# Exploring a minibinder's interface with a HAD family hydrolase

The starting design is an 87-residue minibinder that sets three strands, their neighboring loops and its first helix against a HAD family hydrolase from Cyanophyceae.

Target sequence: MAEHEFYPGVIDRLRSILSSSTDFFIISTKEGRFIKQLLQKQGIELKDEQVYGKESKRPKPQILSELKQTYGETASIWFVEDRLKTLQAVEKQETLANVELFLADWGYNTESERREKSDRIHLLSLAQFIQNFSNWI

Starting binder: QRRIPKRVTFNREPDGDDDELTPYLDFEDEDGDVLFEQDVSNADEWTDDDFAQLAAYLESQTGDAALAQRLADEFRELFAAYRRRLQ

Folding the sequences together gives this model.
């Protein structure tokens, strides 16, 4: 835990997002308390309702559906994920068709996966991630 | 056409830059495509309420209470088998 490092620019980008009107959430297979501790060491405080760790015991598509219900069916939800299988599962959910899907190219995926993903899934570089949302599409 | 989960399978896969494999119970459609998956690495922390929540989600995804119950039963069976291996 103490030796985990974030990619360059990510922490500054998170601070920028958190100071904006954008609602931010983390959905992870790691424990939520661990995620909050990692970010707290970087000076970032997240509320409990912003973090869905393994303690939530819910598949990621279910969590996305719940967020959509909370914010309304027309809410603009952008989902960044490094595991292509997860994005493909969300893609198969008809009720999540309006969620924008991004494959993080700096994460856990191969060049073959990045090349072969469907057109519905946007490829997102780390350079794009650290820039304004308007540069992501 | 709406895809409906039909079976549950157990899978272990890498889930990031960590060297540990994550145990998943995968819900697959008729074609074997994974529609959603449940991380069960914290199996010892599951309660009856957690299983009830999953069963309700399965009903919402299938639109069929009988199918949802069969999938929930399959999940519990594979889940219990995984828990025994942890002991």
């Amino acid at each position: 835990m103490a030796e985990h490092e974030f990619y360059p620019g990510v922490i500054d980008r998170l601070r920028s997002i958190l100071s904006s009107s954008t609602d931010f959430f983390i959905i992870s297979t790691k424990e939520g308390r661990f995620i909050k501790q990692l970010l707290q060491k970087q000076g970032i405080e997240l509320k409990d309702e912003q973090v869905y760790g393994k303690e939530s015991k819910r598949p990621k598509p279910q969590i996305l559906s719940e967020l959509k219900q909370t914010y309304g069916e027309t809410a603009s939800i952008w989902f960044v994920e490094d595991r292509l299988k997860t994005l493909q599962a969300v893609e198969k959910q008809e009720t999540l068709a309006n969620v924008e899907l991004f494959l993080a190219d700096w994460g856990y995926n191969t060049e073959s996966e990045r090349r072969e993903k469907s057109d519905r899934i946007h490829l997102l570089s780390l350079a794009q991630f650290i820039q304004n949302f308007s540069n992501w599409i | 056409q709406r895809r409906i989960p039909k079976r549950v399978t157990f899978n272990r896969e890498p889930d990031g830059d960590d060297d540990e494999l994550t145990p998943y119970l995968d819900f697959e459609d008729e074609d074997g495509d994974v529609l959603f998956e449940q991380d069960v690495s914290n199996a010892d922390e599951w309660t009856d309420d957690d299983f009830a929540q999953l069963a309700a989600y399965l009903e919402s995804q299938t639109g069929d209470a009988a199918l949802a119950q069969r999938l929930a039963d399959e999940f519990r069976e594979l889940f219990a088998a995984y828990r025994r291996r942890l002991q």

Acidic side chains on the binder's strands face the target's R83 and K85, while its first helix lies along the target's stretch from K57 to Q62. All structures and effects here come from computation, with nothing measured experimentally. Each variant adds substitutions to the best binder so far, the incumbent, and is compared with it.

## D15R, D50E and Y57F

The binder's D15 hydrogen-bonds to target T29, D50 forms a salt bridge with target K57, and Y57 rests against target Q62. Is this variant affinity-enhancing, affinity-reducing or neutral?

Strongly affinity-reducing, by prediction, with no reliable placement on the target. Putting arginine near an already basic surface is one plausible cause.

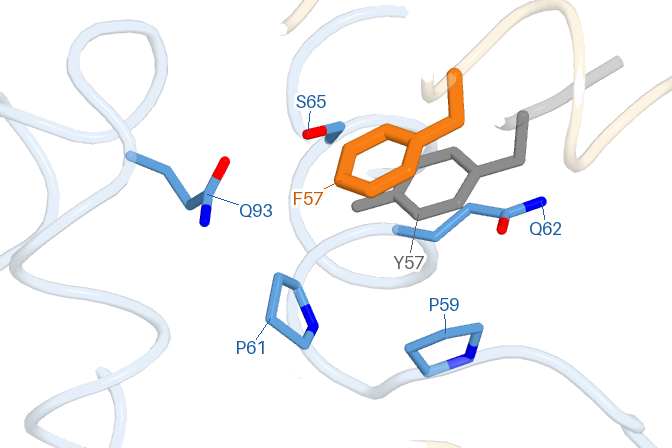
Y57F near target P59, P61 and Q62, with the old side chain gray, the new one orange and target residues blue. Only one of the repeated predictions is pictured each time, with dashes for its possible hydrogen bonds; the text follows the consensus of the predictions, so the two can differ.

## D50H, Q53W and Q61Y

Binder D50 pairs with target K57, Q53 meets target R58 and hydrogen-bonds to Q62, and Q61 grazes target Q93. Does this variant retain less affinity than the incumbent?

Yes, far less is predicted, and its position becomes uncertain. Bulky rings may be poor replacements for the helix's polar contacts.

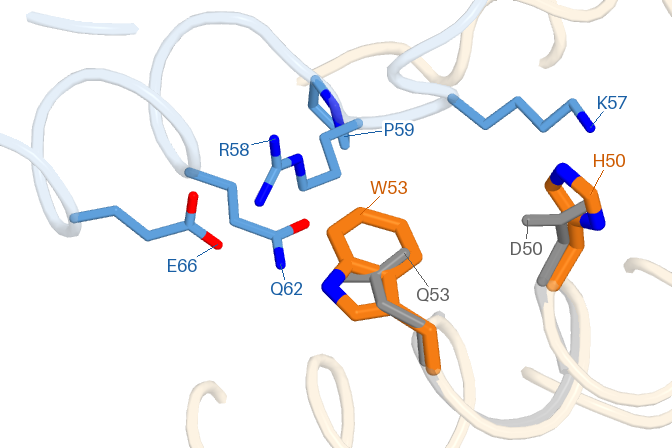
Q53W and D50H overlaid on the incumbent's pose, near target K57, R58 and Q62.

## E13I, G16N and D39L

Binder E13 forms salt bridges with target R83 and K85. G16 brushes target Y108, and D39 skims target T29 and K54. Does this variant weaken or strengthen the association?

It weakens the modelled association greatly, leaving no convincing arrangement. Isoleucine cannot balance positive charge, which makes E13I a suspect.

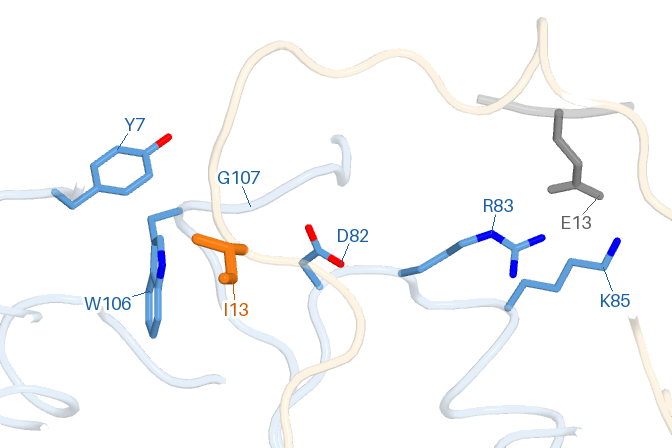
E13I overlaid on the incumbent's pose, near target R83 and K85.

## Y24F and L54F

Binder Y24 lies against target R83, while L54, in the first helix, has no consistent partner. Would these substitutions compromise the binder's hold?

Unlikely: the predicted hold tightens, and this variant becomes the incumbent. F24 stays against R83, and in a shifted pose both F54 and binder Y57 meet target P59. Aromatic rings stack well on proline, which may outweigh the loss of binder D18's salt bridge to target K30 and binder Q53's contact with target R58. Either substitution could be responsible.

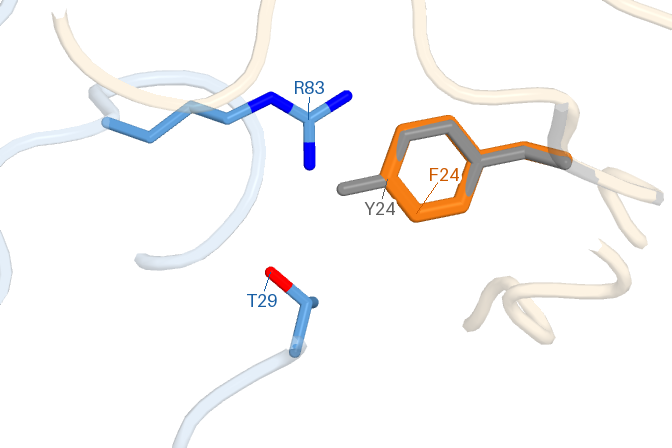
Y24F beside target T29 and R83.

## E13Q, F24Y and D39E

Binder E13 pairs with target R83 and K85, F24 leans on R83, and D39 now touches target T29. How does binding shift, if at all?

Predicted binding shifts downward. The pose moves, Q13 hydrogen-bonds to R83 and K85, Y24 hydrogen-bonds to R83, and E39 stays against T29. Although the binder's D18 salt bridge returns, neutral glutamine is probably a weaker partner for this basic patch than glutamate.

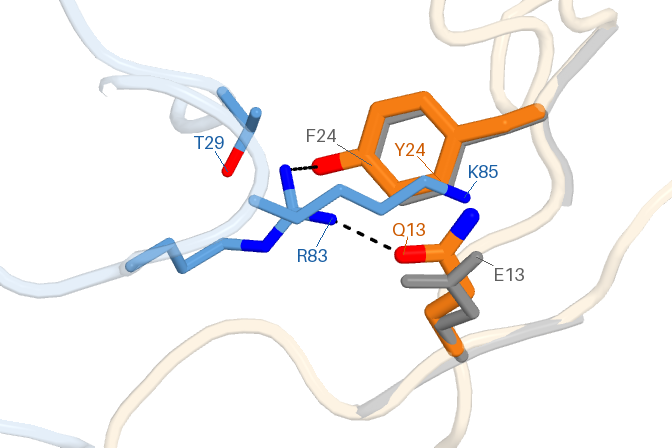
E13Q and F24Y with target T29, R83 and K85.

## E13A, P14G and Y57Q

Beside the binder's salt-bridging E13, P14 rests on target Y108. In the helix, Y57 covers target P59 and Q62. Do these substitutions enhance affinity, reduce it or leave it alone?

They sharply reduce predicted affinity, and no dependable pose emerges. Losing a charge, a loop-stiffening proline and an aromatic surface could each contribute.

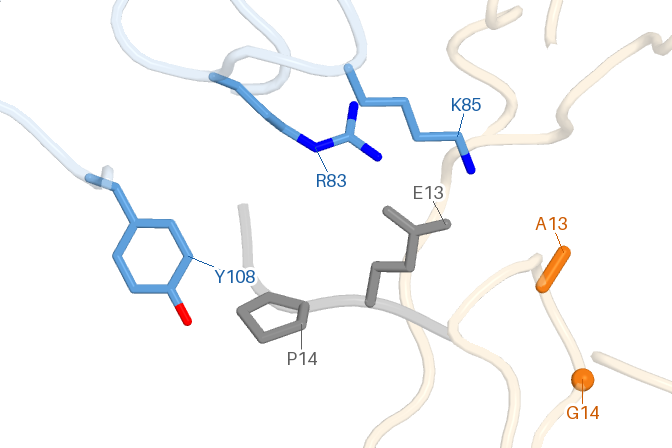
E13A and P14G overlaid on the incumbent's pose, near target R83, K85 and Y108.

## D17I and F24L

The binder's loop residue D17 has no lasting target contact, while F24 sits against target R83. Does this variant keep less affinity than the incumbent?

Yes, it is expected to keep less. L24 hardly reaches R83, I17 only brushes target E3, and the shifted pose separates binder Q38 from target K57. A flat ring may suit arginine better than branched leucine does.

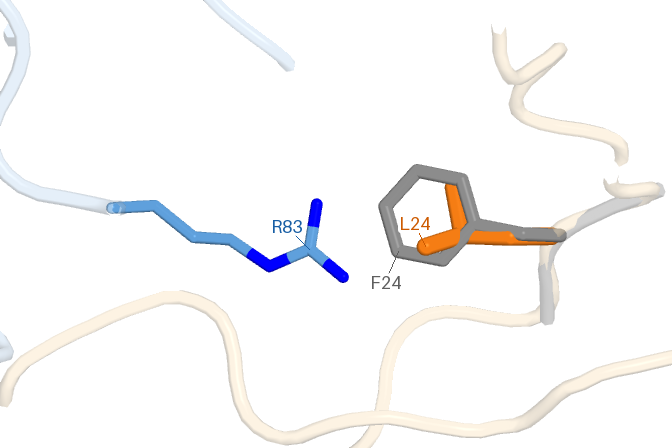
F24L beside target R83.

## R12E, E28V and D48E

Binder R12 and E28 sit on strands and D48 in the first helix, and none steadily touches the target. Is the association weakened or strengthened?

It is strengthened in the model, making this the incumbent. The new side chains also stay clear of the target, but the pose shifts: binder D15 and D18 gain salt bridges with target R83 and K30 respectively, and binder D17 meets target A2. The benefit appears indirect, perhaps through the binder's shape or greater negative charge.

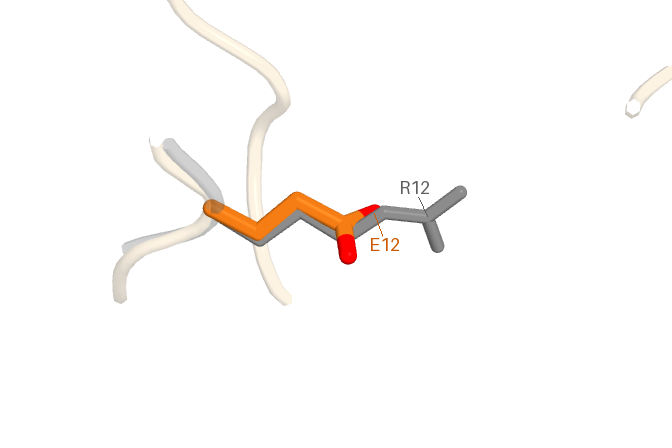
R12E, with no target residue close enough to be drawn.

## F10Y, V40I and Q61F

Binder F10 and V40 lack regular target partners, and Q61 just reaches target Q93. Is this variant likely to loosen the hold?

Unlikely: the predicted hold stays about the same, so the incumbent remains. F61 settles against Q93, while Y10 and I40 make no steady contact. The recent gains at binder D15, D17 and D18 disappear, possibly offsetting the added ring.

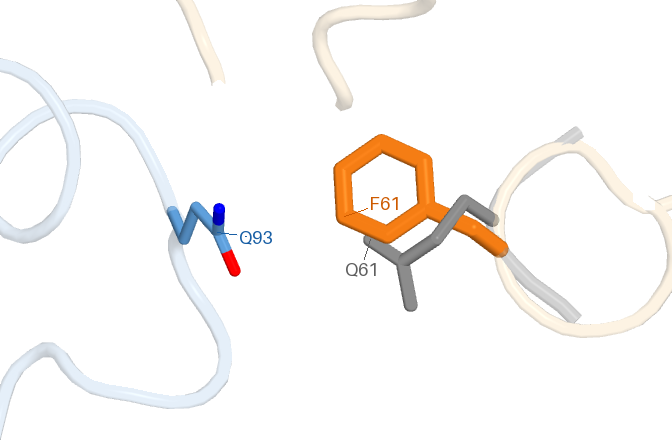
Q61F beside target Q93.

## D15Y, V34E and N42W

Binder D15 engages target T29 and R83, V34 lies against target K85, and N42 hydrogen-bonds to the backbone of target K54. Which way, if any, does binding move?

Far downward in the prediction, with no trustworthy docking. Large aromatics may fit badly where small polar loop residues sat, though V34E could also contribute.

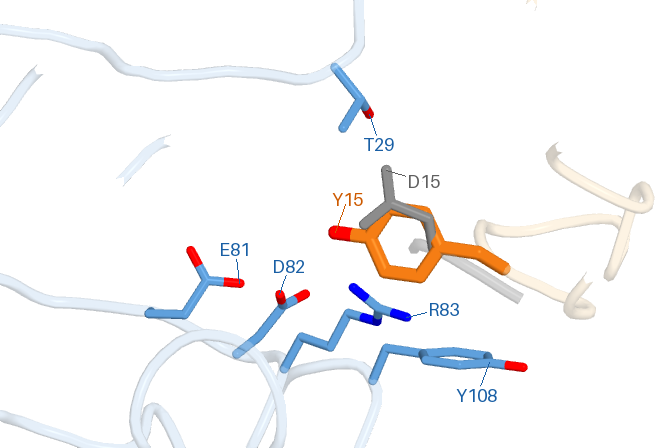
D15Y near target T29, R83 and Y108.

## F24Y, F36V and E37Y

On the binder's strands, F24 meets target R83, F36 covers target P59 and P61, and E37 forms salt bridges with target R83 and K85. Does this variant count as enhancing, reducing or neutral?

It heavily reduces computed affinity and has no well-defined placement. Designs with Y24 have docked before, so suspicion falls mainly on losing the F36 ring or the E37 charge.

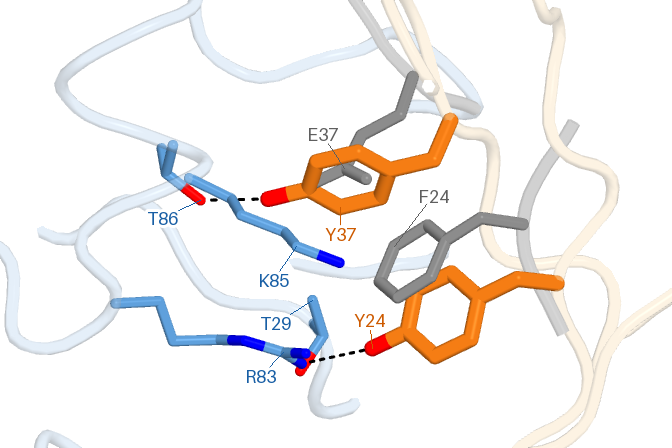
E37Y and F24Y near target R83, K85 and T86.

## N11V, V40I and D73A

Binder N11 grazes target K85, while V40 and the second helix's D73 have no stable target contact. Does less affinity remain after these substitutions?

No, more is predicted, and this variant takes over as incumbent. V11 still only grazes K85, I40 and A73 gain no partners, and binder D15 and D17 lose their links to target R83 and A2. The contacts do not explain the gain. Valine suits strands and alanine suits helices, so the fold may benefit.

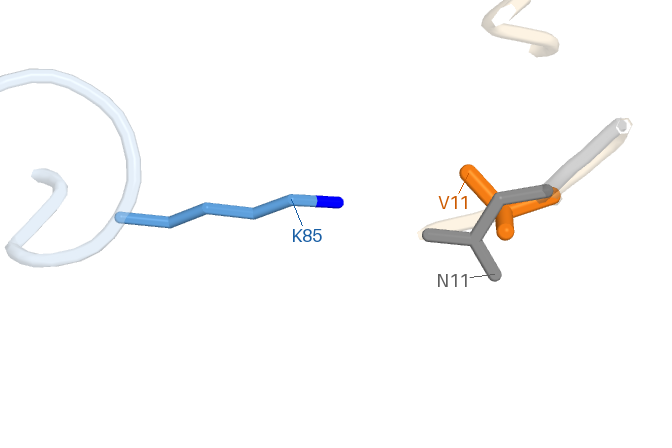
N11V beside target K85.

## D15S, F54Y and Q61R

Binder D15 hydrogen-bonds to target T29, F54 rests on target P59, and Q61 skims target Q93. Do these substitutions weaken or strengthen the association?

They weaken it, according to the model. Y54 keeps the proline contact and R61 hydrogen-bonds to Q93, but S15 only brushes T29 and R83. Losing aspartate's hydrogen bond and charge may cost more than R61 returns.

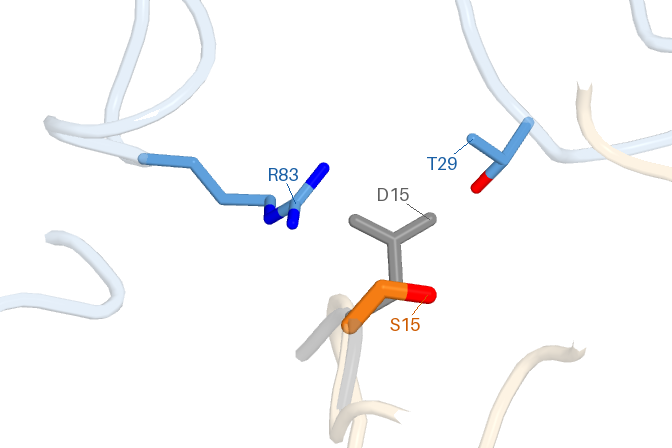
D15S near target T29 and R83.

## V11S, E48D and F54M

Binder V11 lightly touches target K85, E48 has no steady partner, and F54 lies on target P59. Would this variant compromise the hold?

Yes, the predicted hold loosens. M54 still meets P59, and new hydrogen bonds join S11 to K85 and binder E37 to target T86. Flexible methionine may cover proline less well than a ring, though the other substitutions could matter too.

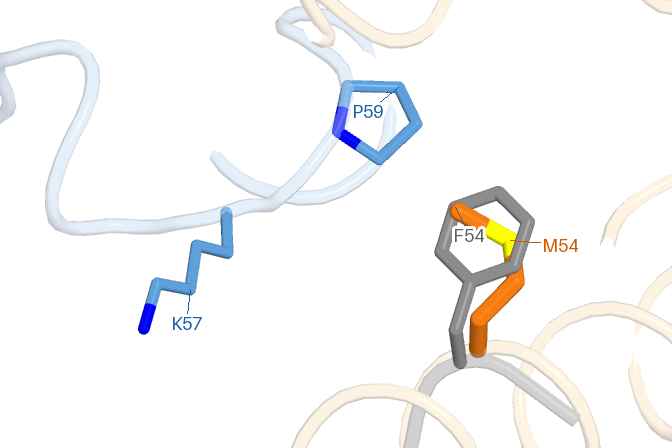
F54M near target K57 and P59.

## E13K and E45D

Binder E13 bridges target R83 and K85. E45 makes a backbone hydrogen bond to target K57 but sits near the like-charged target E31. What happens to binding?

It falls steeply in the prediction. D45 keeps the backbone bond without that close like-charge encounter, but K13 has no steady partner. Binder F24 loses R83, and D26 and V34 lose K85, although D15 regains its R83 salt bridge. Repulsion between lysine and the basic patch is the likely cause.

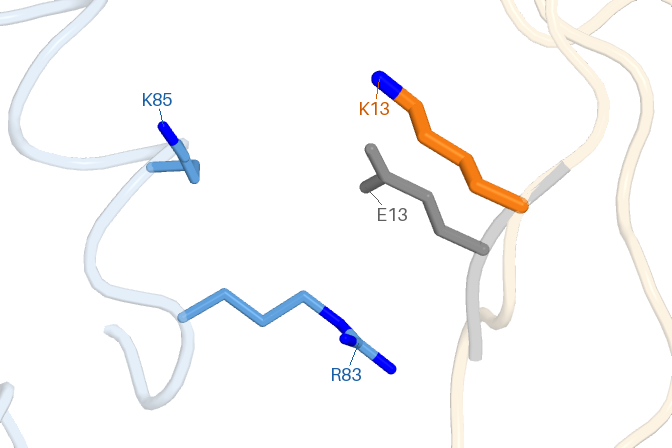
E13K near target R83 and K85.

## E13L and F36Y

Binder E13 pairs with target R83 and K85, and F36 spans target P59 and P61. Is the effect on affinity enhancing, reducing or neutral?

Strongly reducing, by prediction, with no credible pose. Every variant replacing E13 fares worse, which points toward the missing charge, though the added hydroxyl on Y36 cannot be excluded.

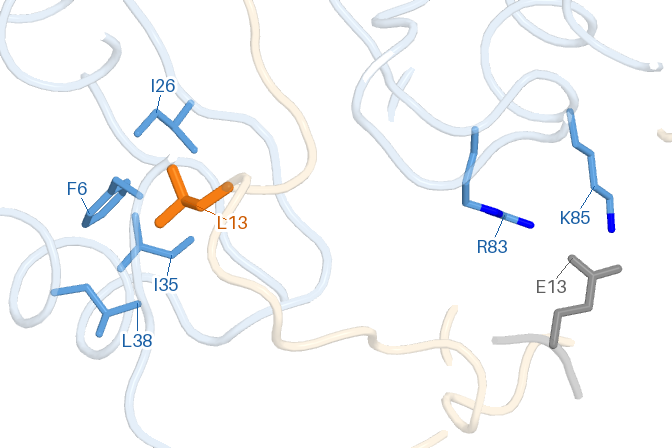
E13L overlaid on the incumbent's pose, near target R83 and K85.

## What this target wants from a binder

The best design carries N11V, R12E, Y24F, E28V, V40I, D48E, L54F and D73A. It has a confidently modelled interface and is predicted to bind far better than the start.

Final binder: QRRIPKRVTFVEEPDGDDDELTPFLDFVDEDGDVLFEQDISNADEWTEDDFAQFAAYLESQTGDAALAQRLAAEFRELFAAYRRRLQ

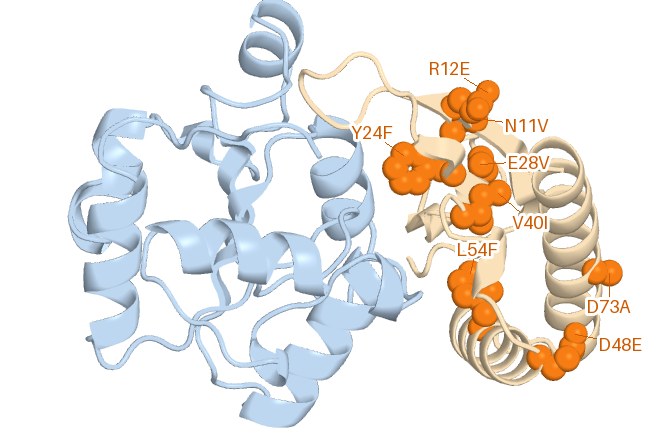
The final complex, with the target pale blue, the binder pale orange and side chains that differ from the start as orange spheres.

The predictions favor acidic side chains facing target R83 and K85, supplied by binder E13, D26 and E37, with the strongest evidence for E13. They also favor aromatic rings, with binder F24 against target R83 and binder F36, F54 and Y57 around target P59. The best design keeps small polar residues at binder D15, N42 and D50, which meet target T29, K54 and K57 respectively.

The models argue against neutralizing or reversing the charge at binder position 13, swapping the interface rings for nonaromatic side chains, and crowding polar contacts with bulky residues. Extra hydrogen bonds do not guarantee a predicted gain, while substitutions away from the interface can bring one. Since substitutions always came in groups, each position's role remains an inference.